The target is a gamma-butyrobetaine hydroxylase-like N-terminal domain-containing protein from Chloroflexota, and the sequence used here may represent a single domain of it. The site is a patch of beta strands and adjoining loop residues, and the binder is a helical miniprotein of 90 residues.

Target sequence: MEQVILPDAINLEDDAVAILWEDAHRSPFPHRYLRLACPCANCVDEMSGKRTLDPDTVPREVKALDQMAVGKYGVQFLWSDAHYTGIYTYKVLRAACPCIICGEARASAKNSNGGSGSESGGG

Starting binder sequence: NPGLSSAELLEDFRRRHAKIRARVSAAAERGDPEAVRRLIAEHERLYEEIAGLLRAKGDPEALIQLENFFEFGMLLFYELLEEAEERARQ

Folding the sequences together gives this model.
């Protein structure tokens, strides 16, 4: 039904985790941005969905050192602070692409759903 | 060097692991599971060497970090071993 765009490559660059998608789009995820977004049970409370990771415990210079595919749907990263338990799904990664084009597309879709005058769909 | 800090020992592990990791990937790509197994043994010996040094320093937090780095590496290398075995059967 919904199509999941898959990565052709995940490159651990000095300043970003760069994902080249099969539709030729490129997502340059800053290292610390992804580390702070880790979805594992140590970083997010499974019951509430609230982020429990304290950003001050994550070094400013944190980097992804290695990666491992999980099934056909996601990737784990080994972080330089020795954290490795989060599985980032490709669907979530593509939806979270930090580039300006994707940010504008999310803003446009949000405005279409929200109508005039509403800045958030769920508040 | 007996003056190496725990951080420097962890960094030494990471550098030497990266070299082993590159060789594992190449061996898996060419369908050579025997080479992957030998490299896994090298990785285990590297872990034992650095763990011994960290224990001598009495730094349990650094040991936990080393174990996390090592555990991720073992998970990855066993996945690559399965790929190598599959390719070798083709």
């Amino acid at each position: 039904m919904e199509q999941v765009i898959l990565p052709d490559a995940i490159n651990l660059e000095d300043d970003a985790v760069a994902i080249l998608w099969e539709d030729a789009h490129r997502s340059p995820f800053p290292h610390r941005y992804l580390r702070l977004a880790c979805p594992c049970a140590n970083c997010v409370d499974e019951m509430s969905g609230k982020r429990t990771l304290d950003p001050d415990t994550v070094p400013r210079e944190v980097k992804a050192l290695d990666q491992m595919a999980v099934g056909k749907y996601g990737v784990q990263f080994l972080w330089s602070d020795a954290h490795y338990t989060g599985i980032y799904t490709y669907k979530v990664l593509r939806a979270a692409c930090p580039c300006i084009i994707c940010g504008e597309a999310r803003a446009s879709a949000k405005n279409s759903n929200g109508g005039s005058g509403s800045e958030s769909g769920g508040g | 060097n007996p003056g190496l800090s725990s951080a420097e020992l962890l960094e030494d592990f990471r550098r030497r692991h990266a070299k082993i990791r590159a060789r594992v990937s190449a061996a898996a790509e060419r369908g050579d599971p025997e080479a992957v197994r030998r490299l896994i043994a090298e990785h285990e010996r590297l872990y034992e060497e650095i763990a011994g040094l960290l224990r001598a320093k009495g730094d349990p937090e650094a040991l936990i970090q080393l174990e996390n780095f090592f555990e991720f590496g073992m998970l990855l290398f066993y996945e690559l071993l399965e790929e190598a075995e599959e390719r070798a059967r083709q």

On the target, the strand portion of the site comprises L65 to A69 and Q76 to W79, while S80, D81, A82 and Y84 lie in loops. All structures and binding effects described here are computed, and none has been measured in an experiment.

The starting binder meets this surface mainly through helix 3. Its F72 lies across the target's strands, L75 and L76 rest on target M68, and Q65, N68, F69 and E71 face the loop side. From helix 1, R14 contacts target L65 and R21 forms a salt bridge with target D66. Each variant makes one change to the parent sequence, meaning the best binder design up to that point, and is compared with it.

Changing L to P at position 75 of the binder gives a large predicted loss. In the parent sequence this helix 3 leucine lies against target M68, whereas the proline variant cannot be placed reliably on the target. Proline lacks the amide hydrogen needed for helical hydrogen bonding, so it probably distorts the main binding helix as well as removing a nonpolar contact. L75 stays.

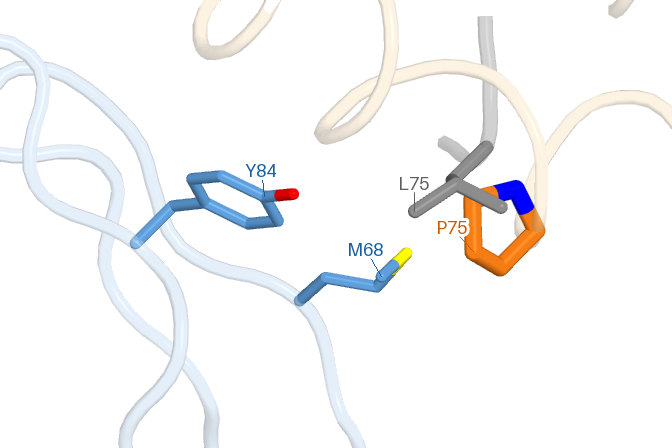
L to P at binder position 75, with the old side chain in gray, the new one in orange and target M68 and Y84 in blue. Each close-up shows one of several predicted models, with close polar atoms joined by dashes; only those that persist from model to model count as bonds in the text.

Next door on helix 3, L to F at position 76 is strongly disfavored by the calculation. This leucine also rests on target M68, and with phenylalanine the model finds no convincing arrangement of the complex. The side chain is still hydrophobic, so the likely difficulty is fitting a larger, rigid ring into a space that suits leucine. The change is dropped.

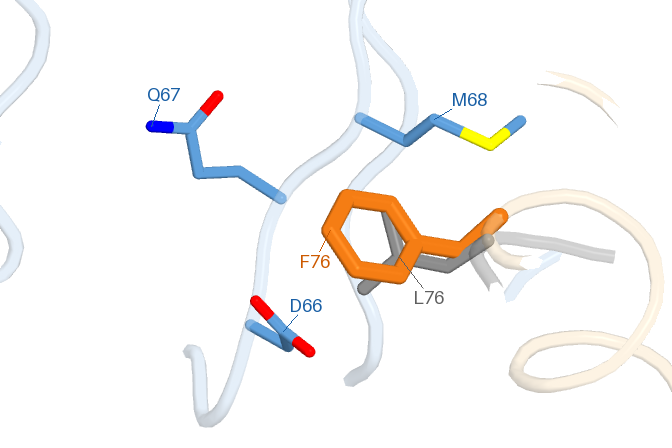
L to F at binder position 76, shown with target D66, Q67 and M68.

A variant with F to Q at position 72 shows a large predicted loss. The parent's ring occupies the middle of the site, touching target D66, Q67, M68, F77, L78 and Y84. With glutamine, the binding geometry becomes uncertain. A flexible polar amide presumably cannot replace the broad nonpolar face that spans these strands, and F72 is retained.

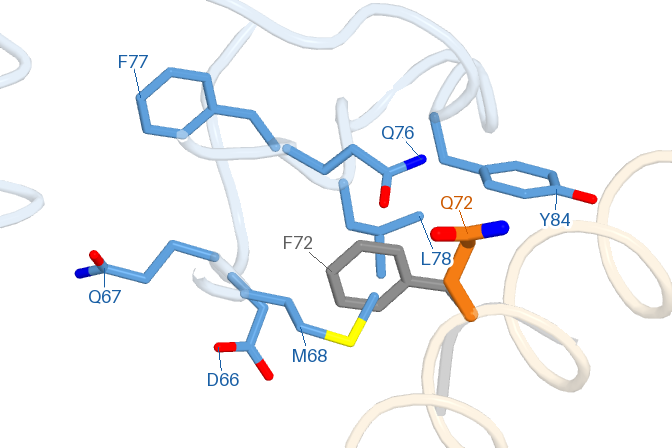
F to Q at binder position 72, with the variant laid onto the parent's pose beside target D66, Q67, M68, Q76, F77, L78 and Y84.

The calculation strongly disfavors F to W at position 69. This helix 3 phenylalanine sits against target L78, S80 and A82, where strand gives way to loop. The tryptophan variant has no dependable docked structure from which to read contacts, but a reasonable inference is that its fused rings are too bulky for that spot. The parent sequence is unchanged.

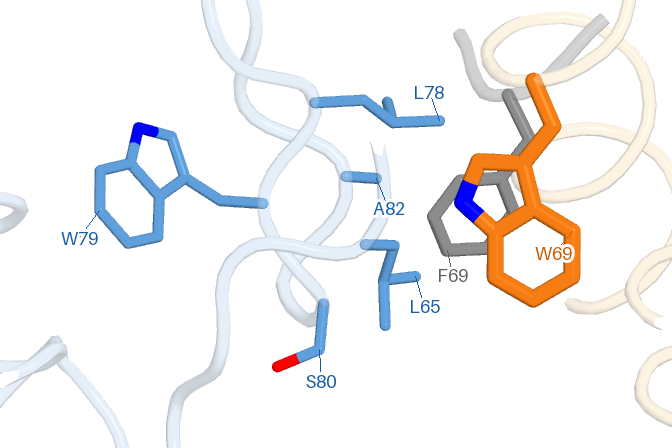
F to W at binder position 69, among target L65, L78, W79, S80 and A82.

On helix 1, R to L at position 14 brings a large predicted gain. Both residues contact target L65, so the partner stays the same while the chemistry facing it changes. Leucine probably suits that nonpolar side chain better because it can cover it without bringing along a charged group that needs water or a polar partner. L14 is carried forward in the parent sequence.

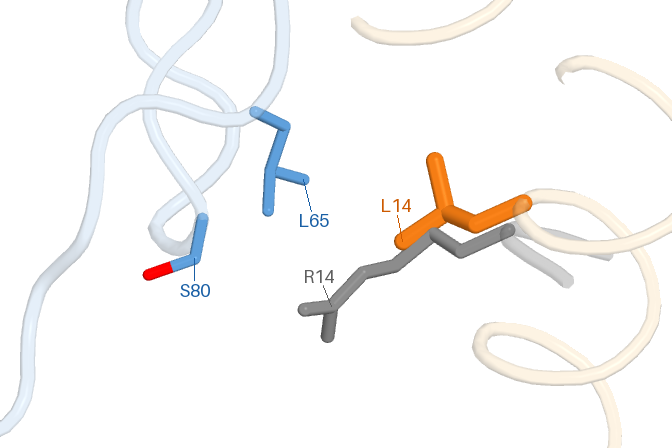
R to L at binder position 14, near target L65 and S80.

Back on helix 3, N to G at position 68 produces a predicted loss. The asparagine hydrogen bonds to the backbone of target A82 and fits against A82 and Y84. Glycine has no side chain to make that bond and only grazes target L78, A82 and Y84. The missing interactions may account for the loss, along with glycine's tendency to loosen a helix. N68 is kept.

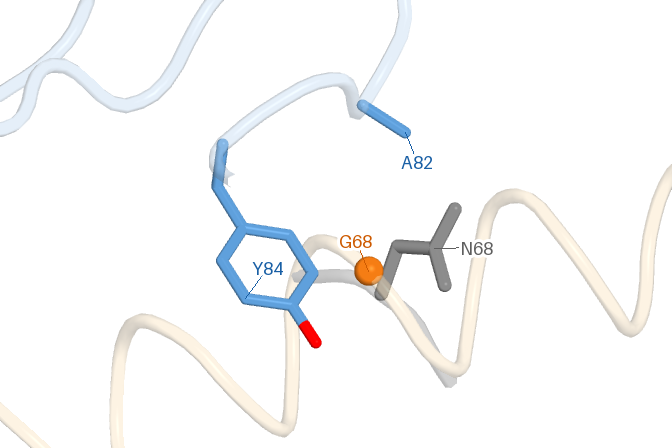
N to G at binder position 68, beside target A82 and Y84.

The change of Q to I at position 65, also on the binder's helix 3, is strongly disfavored by the calculation. Glutamine and isoleucine both lie against target A82, so the contacts do not explain the result. A side chain that branches close to the backbone may fit the loop less well than a flexible polar one, though that is conjecture. The binder keeps Q65.

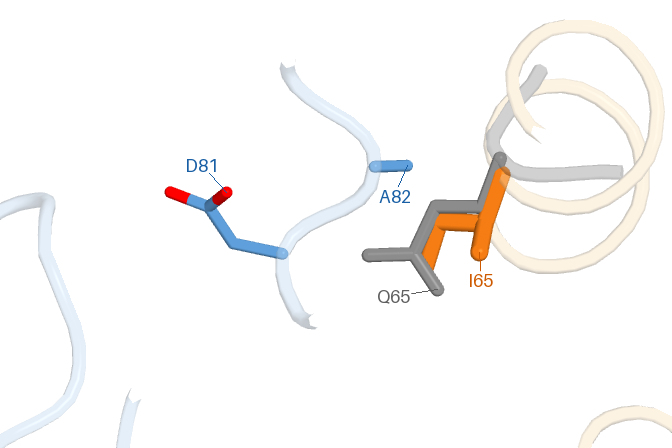
Q to I at binder position 65, with target D81 and A82.

With N to I at position 68, the predicted loss is large. Isoleucine cannot reproduce the asparagine's hydrogen bond to the backbone of target A82, and the model no longer settles on a trustworthy complex. Taken with the glycine variant, this suggests that the position needs a compact polar side chain, and that branched nonpolar bulk is harder to accommodate than a gap. The asparagine again stays.

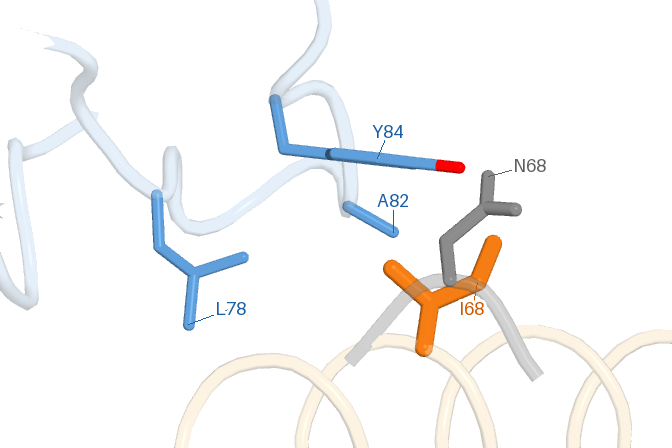
N to I at binder position 68, shown against target L78, A82 and Y84.

Changing E to D at position 71 leaves the prediction about the same. Although this helix 3 glutamate hydrogen bonds to target Y84 in the starting model, it only brushes that residue in the current parent, as does the shorter aspartate. So light a contact seems to place little demand on side-chain length. The change is not adopted.

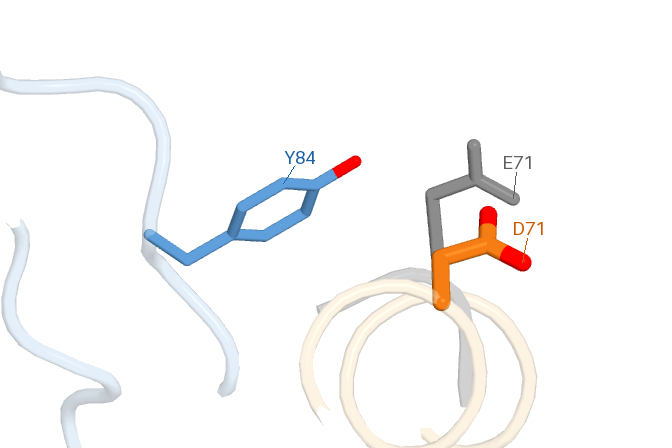
E to D at binder position 71, next to target Y84.

The variant carrying F to Y at position 69 is essentially neutral in the calculation. Tyrosine preserves the contacts with target L78, S80 and A82 and adds a hydrogen bond to the backbone of S80. That bond may only repay the cost of taking the hydroxyl out of water. The position appears to accept a single aromatic ring with or without a hydroxyl, in contrast to the wider tryptophan. F69 remains in the parent sequence.

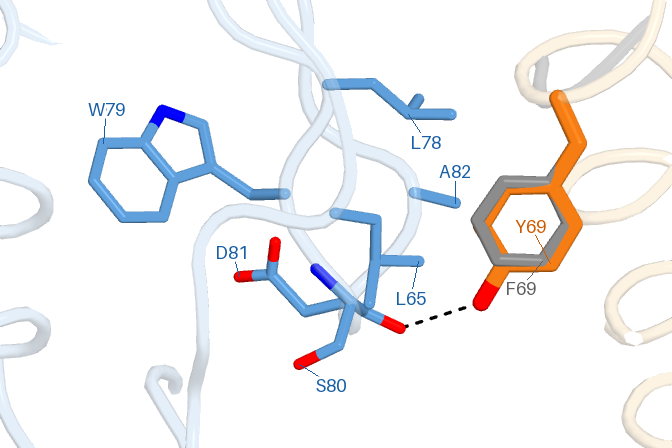
F to Y at binder position 69, with target L65, L78, W79, S80, D81 and A82.

Reversing a charge, E to R at position 71 yields neither a clear predicted gain nor a loss. Arginine, like glutamate, makes only glancing contact with target Y84. Since aspartate is also tolerated, neither the length of this side chain nor the sign of its charge seems to matter much. E71 is left in place.

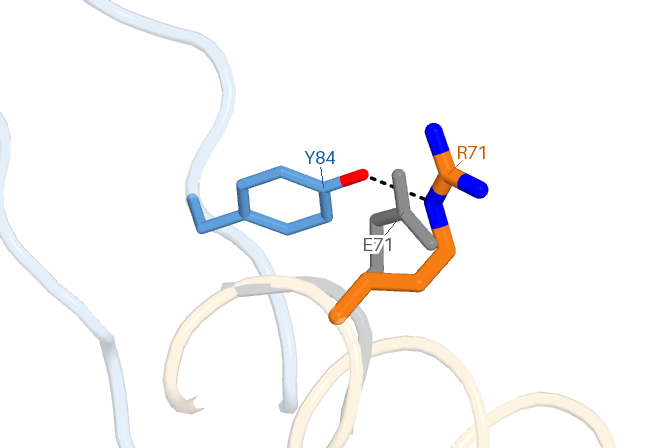
E to R at binder position 71, alongside target Y84.

A large predicted loss follows from L to N at position 76. Asparagine still reaches target M68, as leucine does, but it presents a polar amide to a nonpolar methionine and is also less suited to a helix. Together with the phenylalanine result, this points to a need for both hydrophobic character and a leucine-like shape. The binder retains L76.

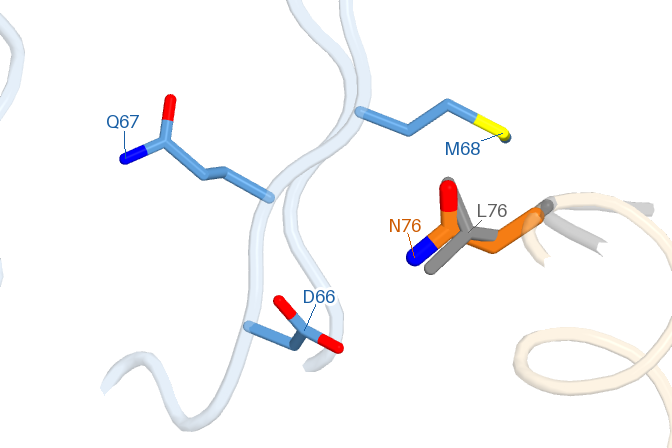
L to N at binder position 76, near target D66, Q67 and M68.

The calculation heavily disfavors F to D at position 72. The parent's ring covers the target from D66 and M68 across to L78 and Y84, while the aspartate variant has no reliable placement. A short, charged side chain would leave much of that surface uncovered and might be repelled by target D66. As with glutamine, losing the large nonpolar ring is the likely main cost, and F72 stays.

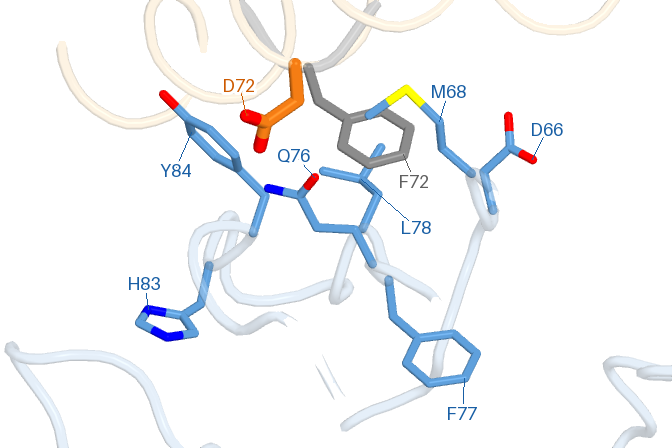
F to D at binder position 72, with the variant superimposed on the parent's pose among target D66, M68, Q76, F77, L78, H83 and Y84.

Farther along helix 3, E to Q at position 79 is favored by the calculation. Glutamate hardly reaches target M68, whereas glutamine settles against it and hydrogen bonds to the backbone of target A69. The two side chains are nearly the same size, but the amide is neutral and can donate a hydrogen bond as well as accept one, which probably helps it lie close to the strand. Q79 joins L14 in the parent sequence.

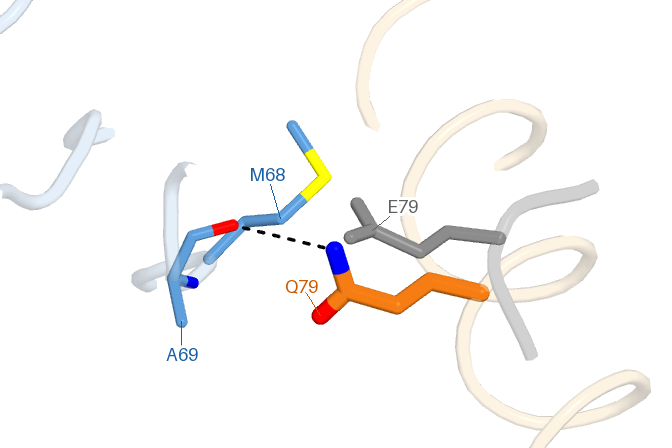
E to Q at binder position 79, with target M68 and A69.

Changing I to S at position 64 makes no appreciable difference to the prediction. Neither residue keeps up a contact with the target from this point on helix 3, which plausibly explains why a considerable shift in size and polarity is tolerated. The parent sequence keeps I64.

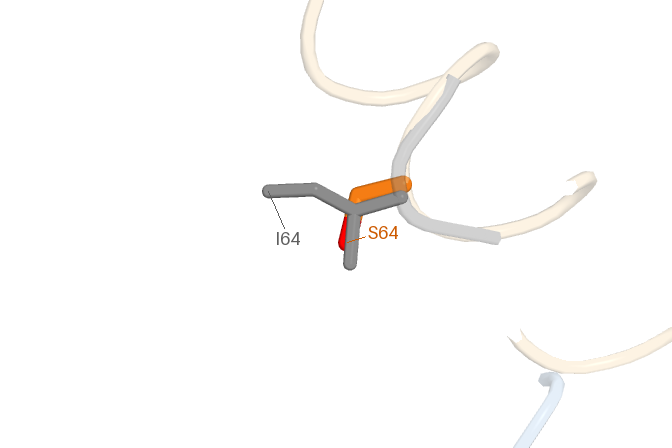
I to S at binder position 64, with no target residue near enough to be drawn.

The variant with Q to W at position 79 of the binder shows a predicted loss. The glutamine's hydrogen bond to the backbone of target A69 disappears, and tryptophan, despite its size, only skims target M68. As the comparison with glutamate also suggests, this position seems to benefit from a neutral amide that can reach the backbone. Q79 is retained.

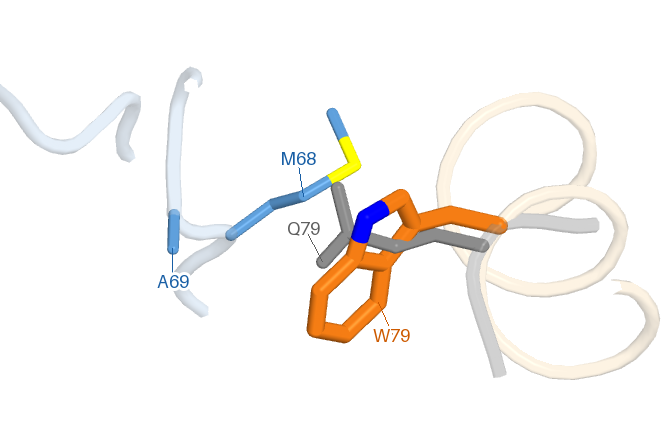
Q to W at binder position 79, beside target M68 and A69.

The best design of the series combines R to L at position 14 with E to Q at position 79. It shows a large predicted gain over the start, and its interface is modelled with confidence. The salt bridge from binder R21 to target D66 persists, and binder E71 hydrogen bonds to target Y84 as it does in the starting model.

Final binder sequence: NPGLSSAELLEDFLRRHAKIRARVSAAAERGDPEAVRRLIAEHERLYEEIAGLLRAKGDPEALIQLENFFEFGMLLFYQLLEEAEERARQ

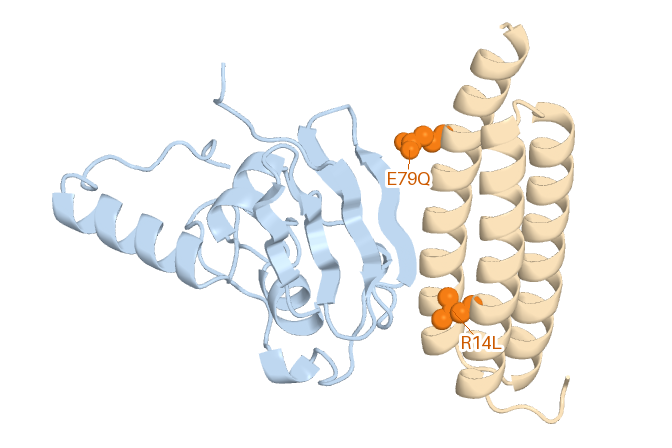
The whole final complex, with the target in pale blue, the binder in pale orange and the side chains that differ from the start, L14 and Q79, as orange spheres.

Against this target, the predictions favor an unbroken helix that lays closely fitted nonpolar side chains across the strands. Binder F72 belongs at the center, with phenylalanine or tyrosine at position 69 toward the loop and leucines at 75 and 76 against target M68, although position 75 is tested only with proline. On helix 1, leucine is strongly preferred to arginine at position 14, opposite target L65. Around this core the calculation favors neutral amides, with binder N68 and Q79 bonding to the backbone of target A82 and A69 respectively, and binder Q65 resting on target A82. Binder positions 64 and 71 tolerate the changes tried, while the contribution of R21 is untested.

The changes to avoid in the binder, by the same predictions, are proline within helix 3, polar replacements at 72 or 76, larger rings such as tryptophan at 69 or 79 and phenylalanine at 76, isoleucine at 65 or 68, and glycine at 68.